# Editing a minibinder against a Persephonella HEPN domain protein

A cysteine, set between an isoleucine and a tyrosine on a short strand, marks this site on a HEPN domain-containing protein from Persephonella. Nearby lie an acidic loop and a helix with both hydrophobic and acidic side chains. Every structure and binding effect here is a computer prediction, not a measurement.

Target: MREDLITLAERELNEVATLLNESFCDDGLVFHHLRNGVLYLLKALAEEYNLDYEGIESISDLVALIERKTTVKFPEYMQSIIDLEDIMVPDDCTTSICYDPEMYGDILDAVENLKEFVEKEIESL

Starting binder: MEEEVDALIRFAEQLRDKLIRKGLGLDPVVSQFIDYLRENKASMTEEELQSARFQVQGFIFEAVRLAARKRRQ

Predicted structure:
Amino acid sequence: MREDLITLAERELNEVATLLNESFCDDGLVFHHLRNGVLYLLKALAEEYNLDYEGIESISDLVALIERKTTVKFPEYMQSIIDLEDIMVPDDCTTSICYDPEMYGDILDAVENLKEFVEKEIESL
Amino acid sequence: MEEEVDALIRFAEQLRDKLIRKGLGLDPVVSQFIDYLRENKASMTEEELQSARFQVQGFIFEAVRLAARKRRQ
Repeated sequence: MREDLITLAERELNEVATLLNESFCDDGLVFHHLRNGVLYLLKALAEEYNLDYEGIESISDLVALIERKTTVKFPEYMQSIIDLEDIMVPDDCTTSICYDPEMYGDILDAVENLKEFVEKEIESL
Repeated sequence: MEEEVDALIRFAEQLRDKLIRKGLGLDPVVSQFIDYLRENKASMTEEELQSARFQVQGFIFEAVRLAARKRRQ
């Protein structure tokens, strides 16, 4: 099934909410699903602009591709998401980190704003 | 237990290096945290380790918040 990339993003983001509700300490699973959710949102937008994103697996590179190849300008909160990815990505998944749901609040708000931004951009095409 | 504390120390050291490169001013606080972990590694309880794991997340999101504030200046 050619499943909507937005639907895949929603599944990943629902998993983030589940994990933050059930477990406060894991091997980076919360961030893993958050990152995948954002990647799916960005890939959905890239597809609507017919961009070739094959082999691109980072948030920063997808954002750069979209801004380079289109007139899309991501709002400022996008940089906070990129900063989190930069801070977290060298983690080799051997370090258990404990999550405070309140600390995730601002980044989750940013990701929800991104989802709405992507949906509006796609609708305008 | 000590292996888990060592892993957290290594993560905090990588975080500190990134914070220095980003110029956010958080690296001295992370250095004090690393010192605490090293000094207490042999006697650390599970509850203390879990508290330290929460504190690492605090540093991560404080770094993100400071980076955003710096961009607005």

The 73-residue binder meets the site with helices 1 and 3. Each mutant is compared with the template, the best design so far. Edits are always in the binder; residues numbered 76 and above are the target's, as are Ser23 and Cys25.

1. Lys18Arg in helix 1 joins Arg53Tyr and Arg71Glu in helix 3, and the predicted effect is strongly negative. In the template, Lys18 and Arg53 hydrogen-bond to target backbone, while Arg71 forms salt bridges with Glu76 and Asp83. Glutamate could be repelled there, but the mutant cannot be placed reliably enough to tell.

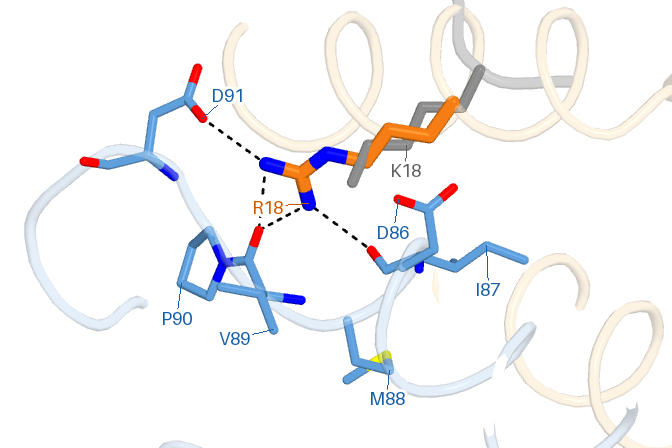
Lys18Arg near target Asp86 and Ile87, with the old side chain gray, the new one orange and target residues blue. Each close-up shows one of several predicted models, with close polar atoms joined by dashes; a bond that most other predictions lack is treated as absent in the text.

2. For Gln50Glu and Gln57Gly, both in helix 3, the predicted effect is positive. Position 50 leaves Cys25, and Gly57 only grazes the target where glutamine packed against Cys98, Tyr99 and Met103 and bonded to the Asp100 backbone. Lost contacts do not explain a gain, though glycine may relieve crowding. This mutant becomes the template.

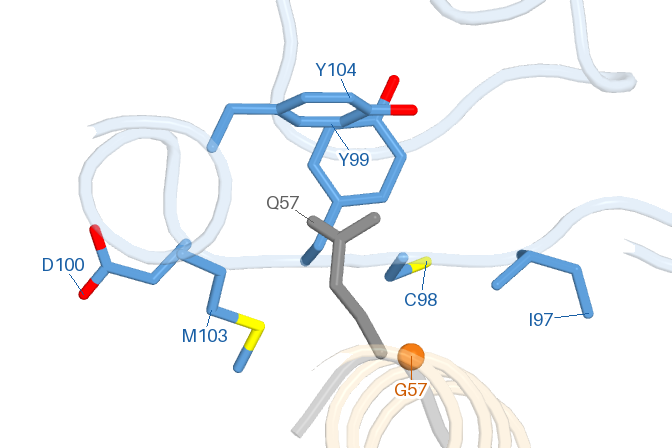
Gln57Gly beside target Cys98, Tyr99 and Met103.

3. Gln14Val in helix 1, with Phe61Leu and Arg71His in helix 3, has a strongly negative predicted effect. Valine keeps the Val89 contact, but Leu61 misses Leu84 and Tyr104, which phenylalanine reached. His71 hydrogen-bonds to Gln79 and Asp83 in place of two salt bridges. Both packing and charge pairing may suffer.

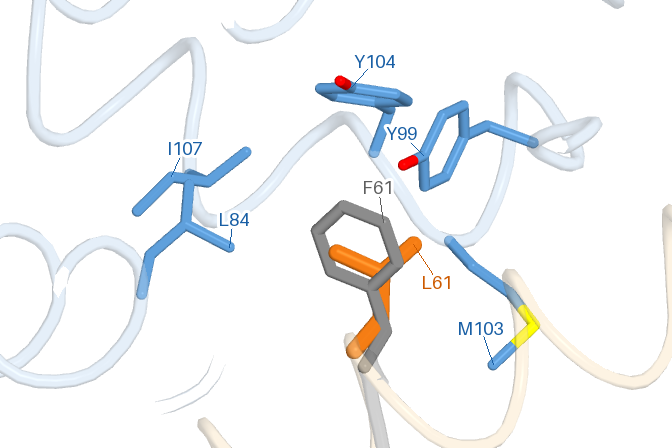
Phe61Leu among target Leu84, Tyr99, Met103 and Tyr104.

4. Combining Lys18Ile and Phe61Tyr gives a negative predicted effect. Isoleucine rests on Ile87 and Val89 but has no amine to bond with the backbone of Asp86 and Met88. Tyr61 retains only Met103 of phenylalanine's three partners.

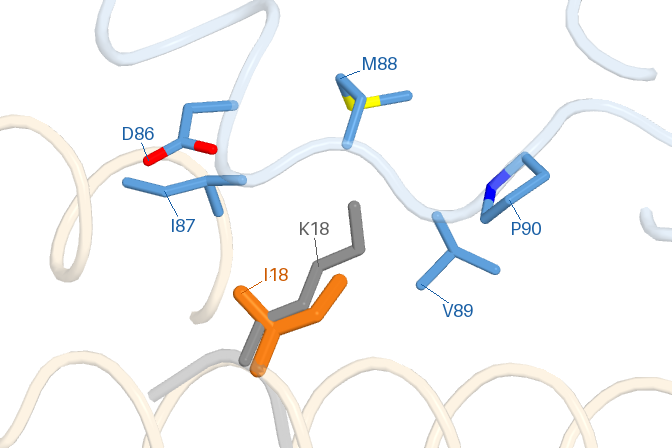
Lys18Ile beside target Asp86, Ile87 and Val89.

5. Phe54His, Gly57Met and Ile60Val alter helix 3, and the predicted effect is negative. His54 keeps Cys98 and Tyr99 but covers less of the target, and Val60 trades Met88 for Ile87. Met57 gains hydrophobic neighbours, including Met88 and Tyr104, yet binder residues Phe11 and Gln14 lose Val89. Filling this space may disturb the fit elsewhere.

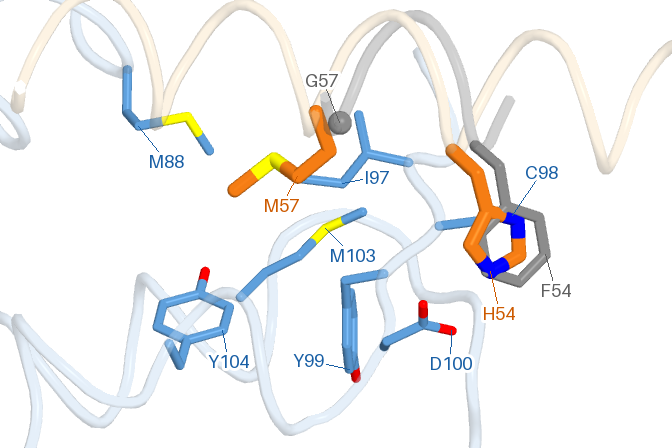
Phe54His and Gly57Met near target Cys98, Tyr99 and Met103.

6. With Lys22Arg in helix 1 and Phe61Tyr, the predicted effect is negative. Arg22 adds a salt bridge with Asp83 to the one with Asp86, but leaves Ile87. Tyr61 hydrogen-bonds to Asp106 and again loses Leu84 and Tyr104, suggesting that its hydroxyl draws the ring from a hydrophobic seat.

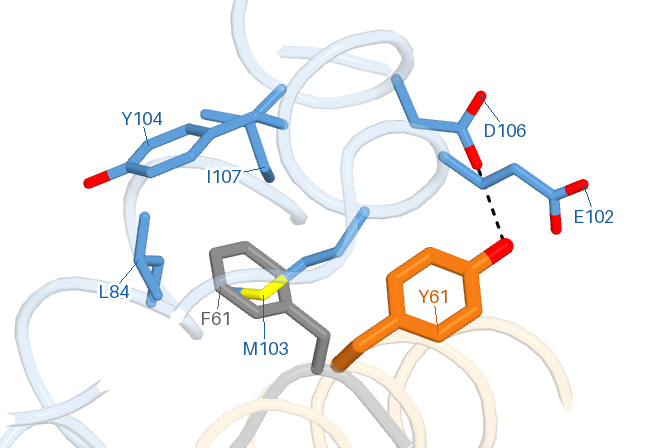
Phe61Tyr among target Leu84, Met103, Tyr104 and Asp106.

7. The helix 1 edits Gln14Leu and Leu15Tyr have a strongly negative predicted effect. Position 14 loses Val89, while Tyr15 packs against Ile87, which leucine only brushed. These modest shifts leave the size of the drop unexplained.

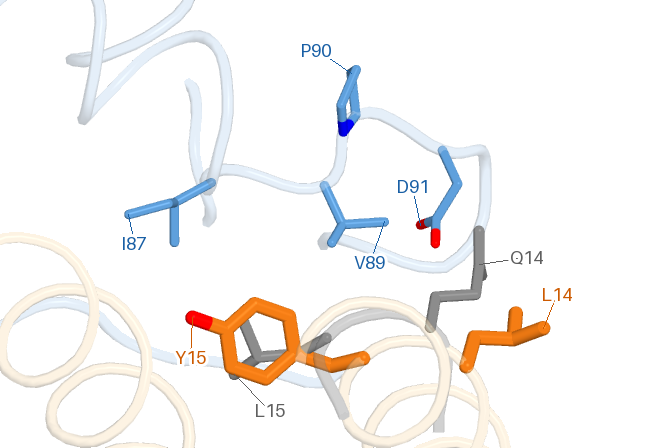
Gln14Leu and Leu15Tyr near target Ile87 and Val89.

8. Gln14Glu and Leu15Ile come with Ala67Gly in helix 3, and the predicted effect is positive. Glu14 moves from Val89 to skim Pro90, Asp91 and Asp92, and position 67 loses a faint contact with Asp83. Binder residues Ile15 and Ile60 now both pack against Ile87, a hydrophobic fit that may help. All three edits enter the template.

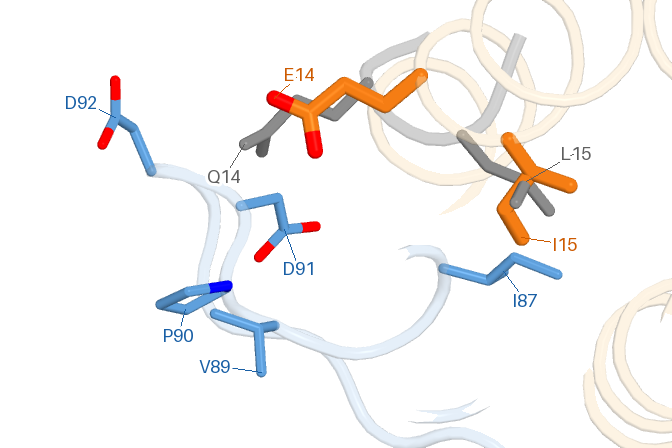
Gln14Glu and Leu15Ile near target Ile87, Pro90 and Asp92.

9. The predicted effect of Arg53Trp and Arg65His, both in helix 3, is negative. Tryptophan lies against Thr95, Ser96 and Cys98, but arginine's hydrogen bond to Ser96 and the backbone pairing with Cys98 disappear. A new bond from His65 to Asp106 apparently cannot compensate.

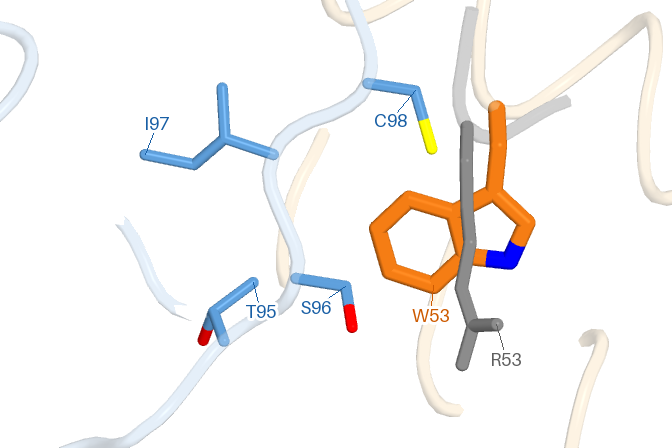
Arg53Trp against target Thr95, Ser96 and Cys98.

10. Glu14Gln, restoring the original residue, accompanies Gly58Arg in helix 3, with a positive predicted effect. Gln14 hydrogen-bonds to Asp92, and a neutral amide plausibly suits this acidic loop better than a carboxylate. Arg58 packs against Met103, which glycine hardly reached. Either edit could be responsible, and both pass into the template.

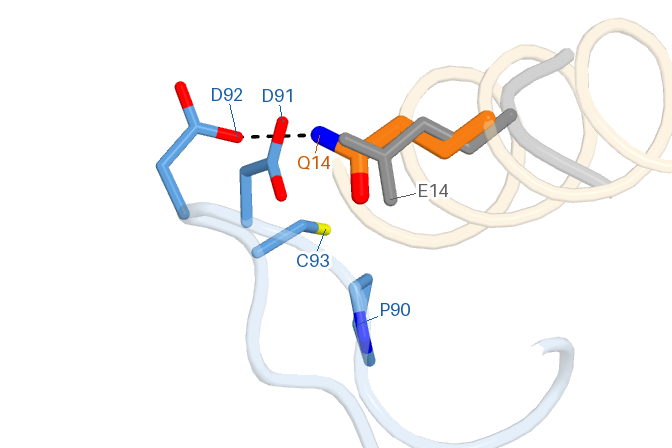
Glu14Gln beside target Asp91 and Asp92.

11. For Ile15Leu with Val64Ile in helix 3, the predicted effect is neutral. Leu15 keeps Ile87, while Ile64 holds Leu84 and exchanges Ser80 for Asp83 and Ile107. Similar hydrophobic side chains seem tolerated, and the template stays.

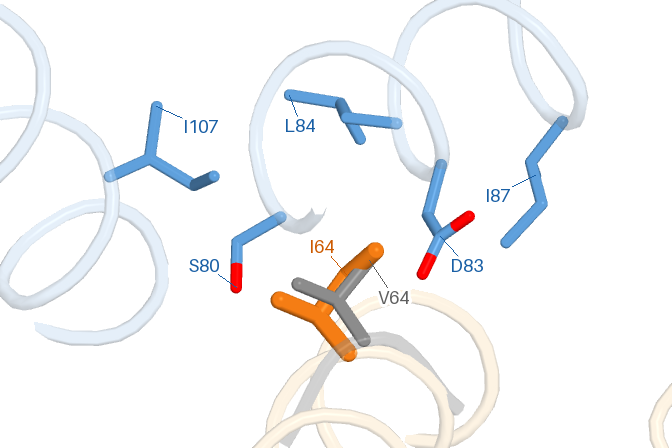
Val64Ile near target Asp83, Leu84 and Ile107.

12. Phe11Asn in helix 1, paired with Arg58Gln, makes the predicted effect negative. Phenylalanine spanned Pro90, Cys93, Thr95 and Ile97; asparagine keeps only Ile97 and adds a hydrogen bond to Ser96. Gln58 still touches Met103, so the missing ring is the likelier cause.

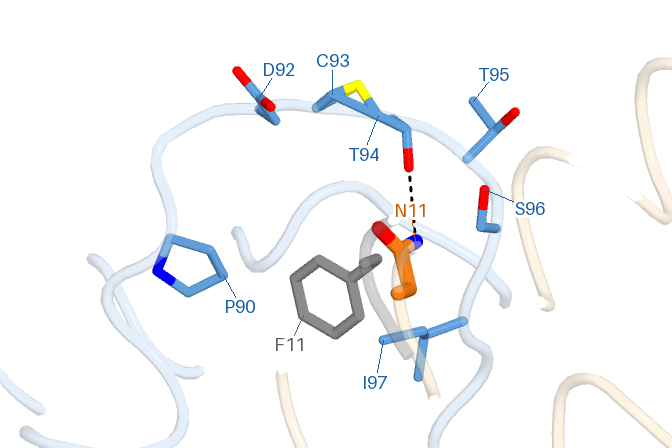
Phe11Asn among target Pro90, Cys93, Ser96 and Ile97.

13. When Lys18Val joins Ala63Pro in helix 3, the predicted effect is strongly negative. Valine still touches Asp86 and Ile87 but forfeits lysine's hydrogen bonds to the Asp86 and Val89 backbone. Proline loses alanine's light contact with Ile87 and may also distort the helix.

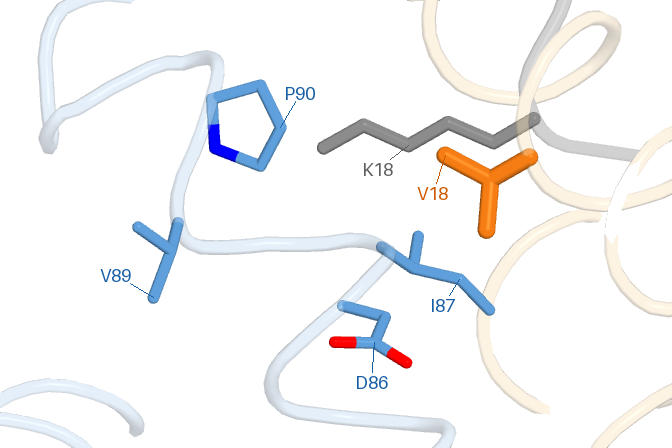
Lys18Val beside target Asp86, Ile87 and Val89.

14. Arg53Lys and Val64Lys produce a strongly negative predicted effect. Lys53 preserves the charge and the Cys98 backbone pairing, but not arginine's hydrogen bonds to Thr95 and Ser96. Lys64 leaves Ser80 and Leu84 for Asp83 and Ile87, and the binder's Lys22 loses both salt bridges. Positive charge alone appears insufficient.

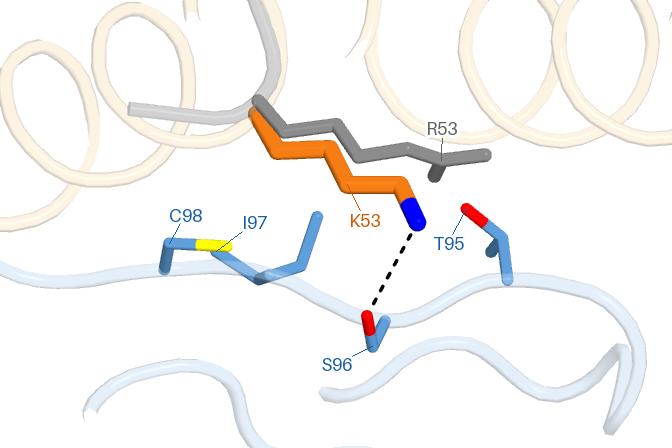
Arg53Lys beside target Thr95, Ser96 and Cys98.

15. Together, Phe11Tyr, Arg53Asn and Phe61Asn have a strongly negative predicted effect. Tyr11 bonds to the Met88 backbone but leaves Cys93 and Ile97. The short Asn53 touches only Cys98, and Asn61 bonds to Asp100 while abandoning Leu84, Tyr99 and Tyr104. New polar bonds seem a poor exchange for this packing.

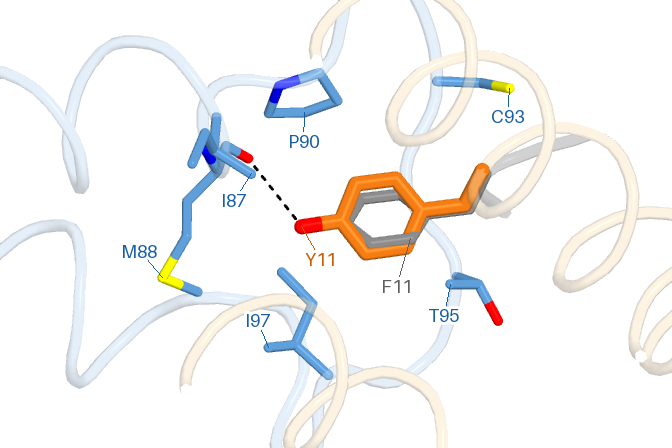
Phe11Tyr near target Met88, Pro90 and Thr95.

16. Leu8Phe and Arg10Met in helix 1 accompany Val56Asp in helix 3, and the predicted effect is strongly negative. Leu8 and Arg10 were marginal contacts, whereas Val56 packed against Ile97. Burying an aspartate there could be costly, but no dependable model of the complex emerges to show it.

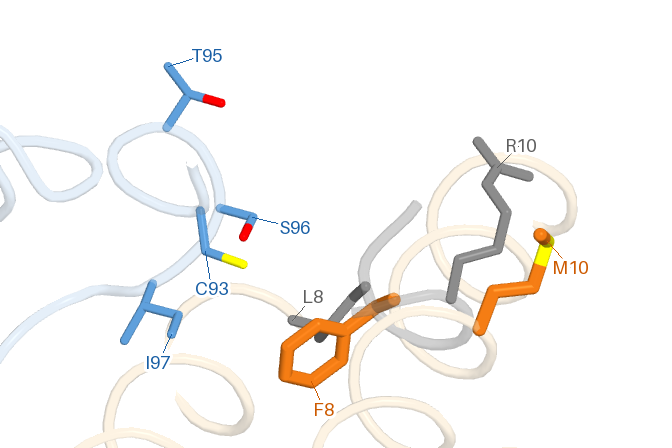
Leu8Phe and Arg10Met near target Cys93, Thr95 and Ile97.

17. For Glu4Pro in helix 1, plus Gly57Val and Phe61Gln, the predicted effect is strongly negative. Position 4 loses a slight contact with Thr95, and Val57 presses against Tyr99 where glycine left room. Gln61 keeps only Met103, so lost aromatic packing probably contributes.

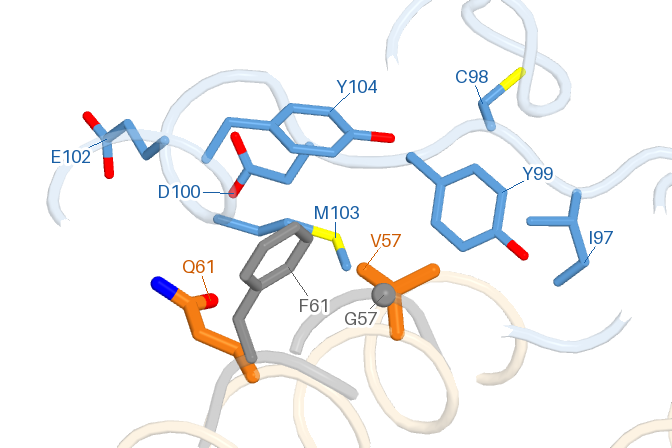
Gly57Val and Phe61Gln near target Tyr99, Met103 and Tyr104.

The best design is mutant 10, predicted to bind far better than the start, with a confidently modelled interface. It carries Leu15Ile, Gln50Glu, Gln57Gly, Gly58Arg and Ala67Gly.

Final binder: MEEEVDALIRFAEQIRDKLIRKGLGLDPVVSQFIDYLRENKASMTEEELESARFQVGRFIFEAVRLGARKRRQ

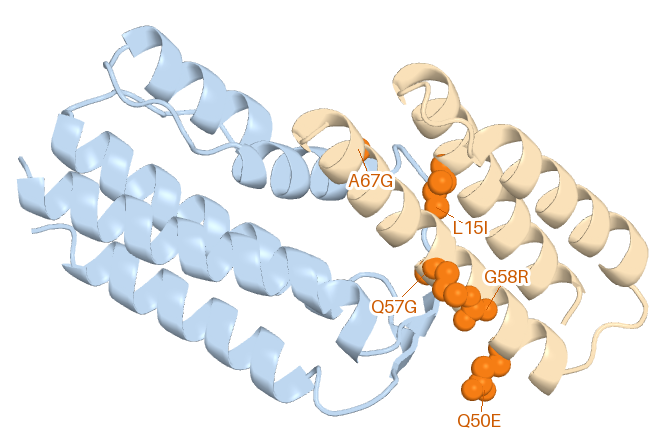
The final complex, with the target pale blue, the binder pale orange and side chains that differ from the start as orange spheres.

No edit is tested alone, so what this target wants is inferred from combinations. The predictions favor phenylalanine at binder position 61, against Leu84 and Tyr104, at 11, against Pro90 and Ile97, and at 54, against Cys98 and Tyr99. Aliphatic side chains suit 15, 56, 60 and 64, and glycine suits 57.

Around this core, they favor Arg53 bonding along Thr95 to Cys98, Lys18 reaching the backbone of Asp86 and Val89, and Lys22 and Arg71 pairing with the acidic helix. Gln14 beside Asp92 and Arg58 over Met103 are favored as a pair. They disfavor polar replacements for the phenylalanines, larger residues at 57, charges at 56 or 64, proline within helix 3, and substitutes for Lys18, Arg53 or Arg71.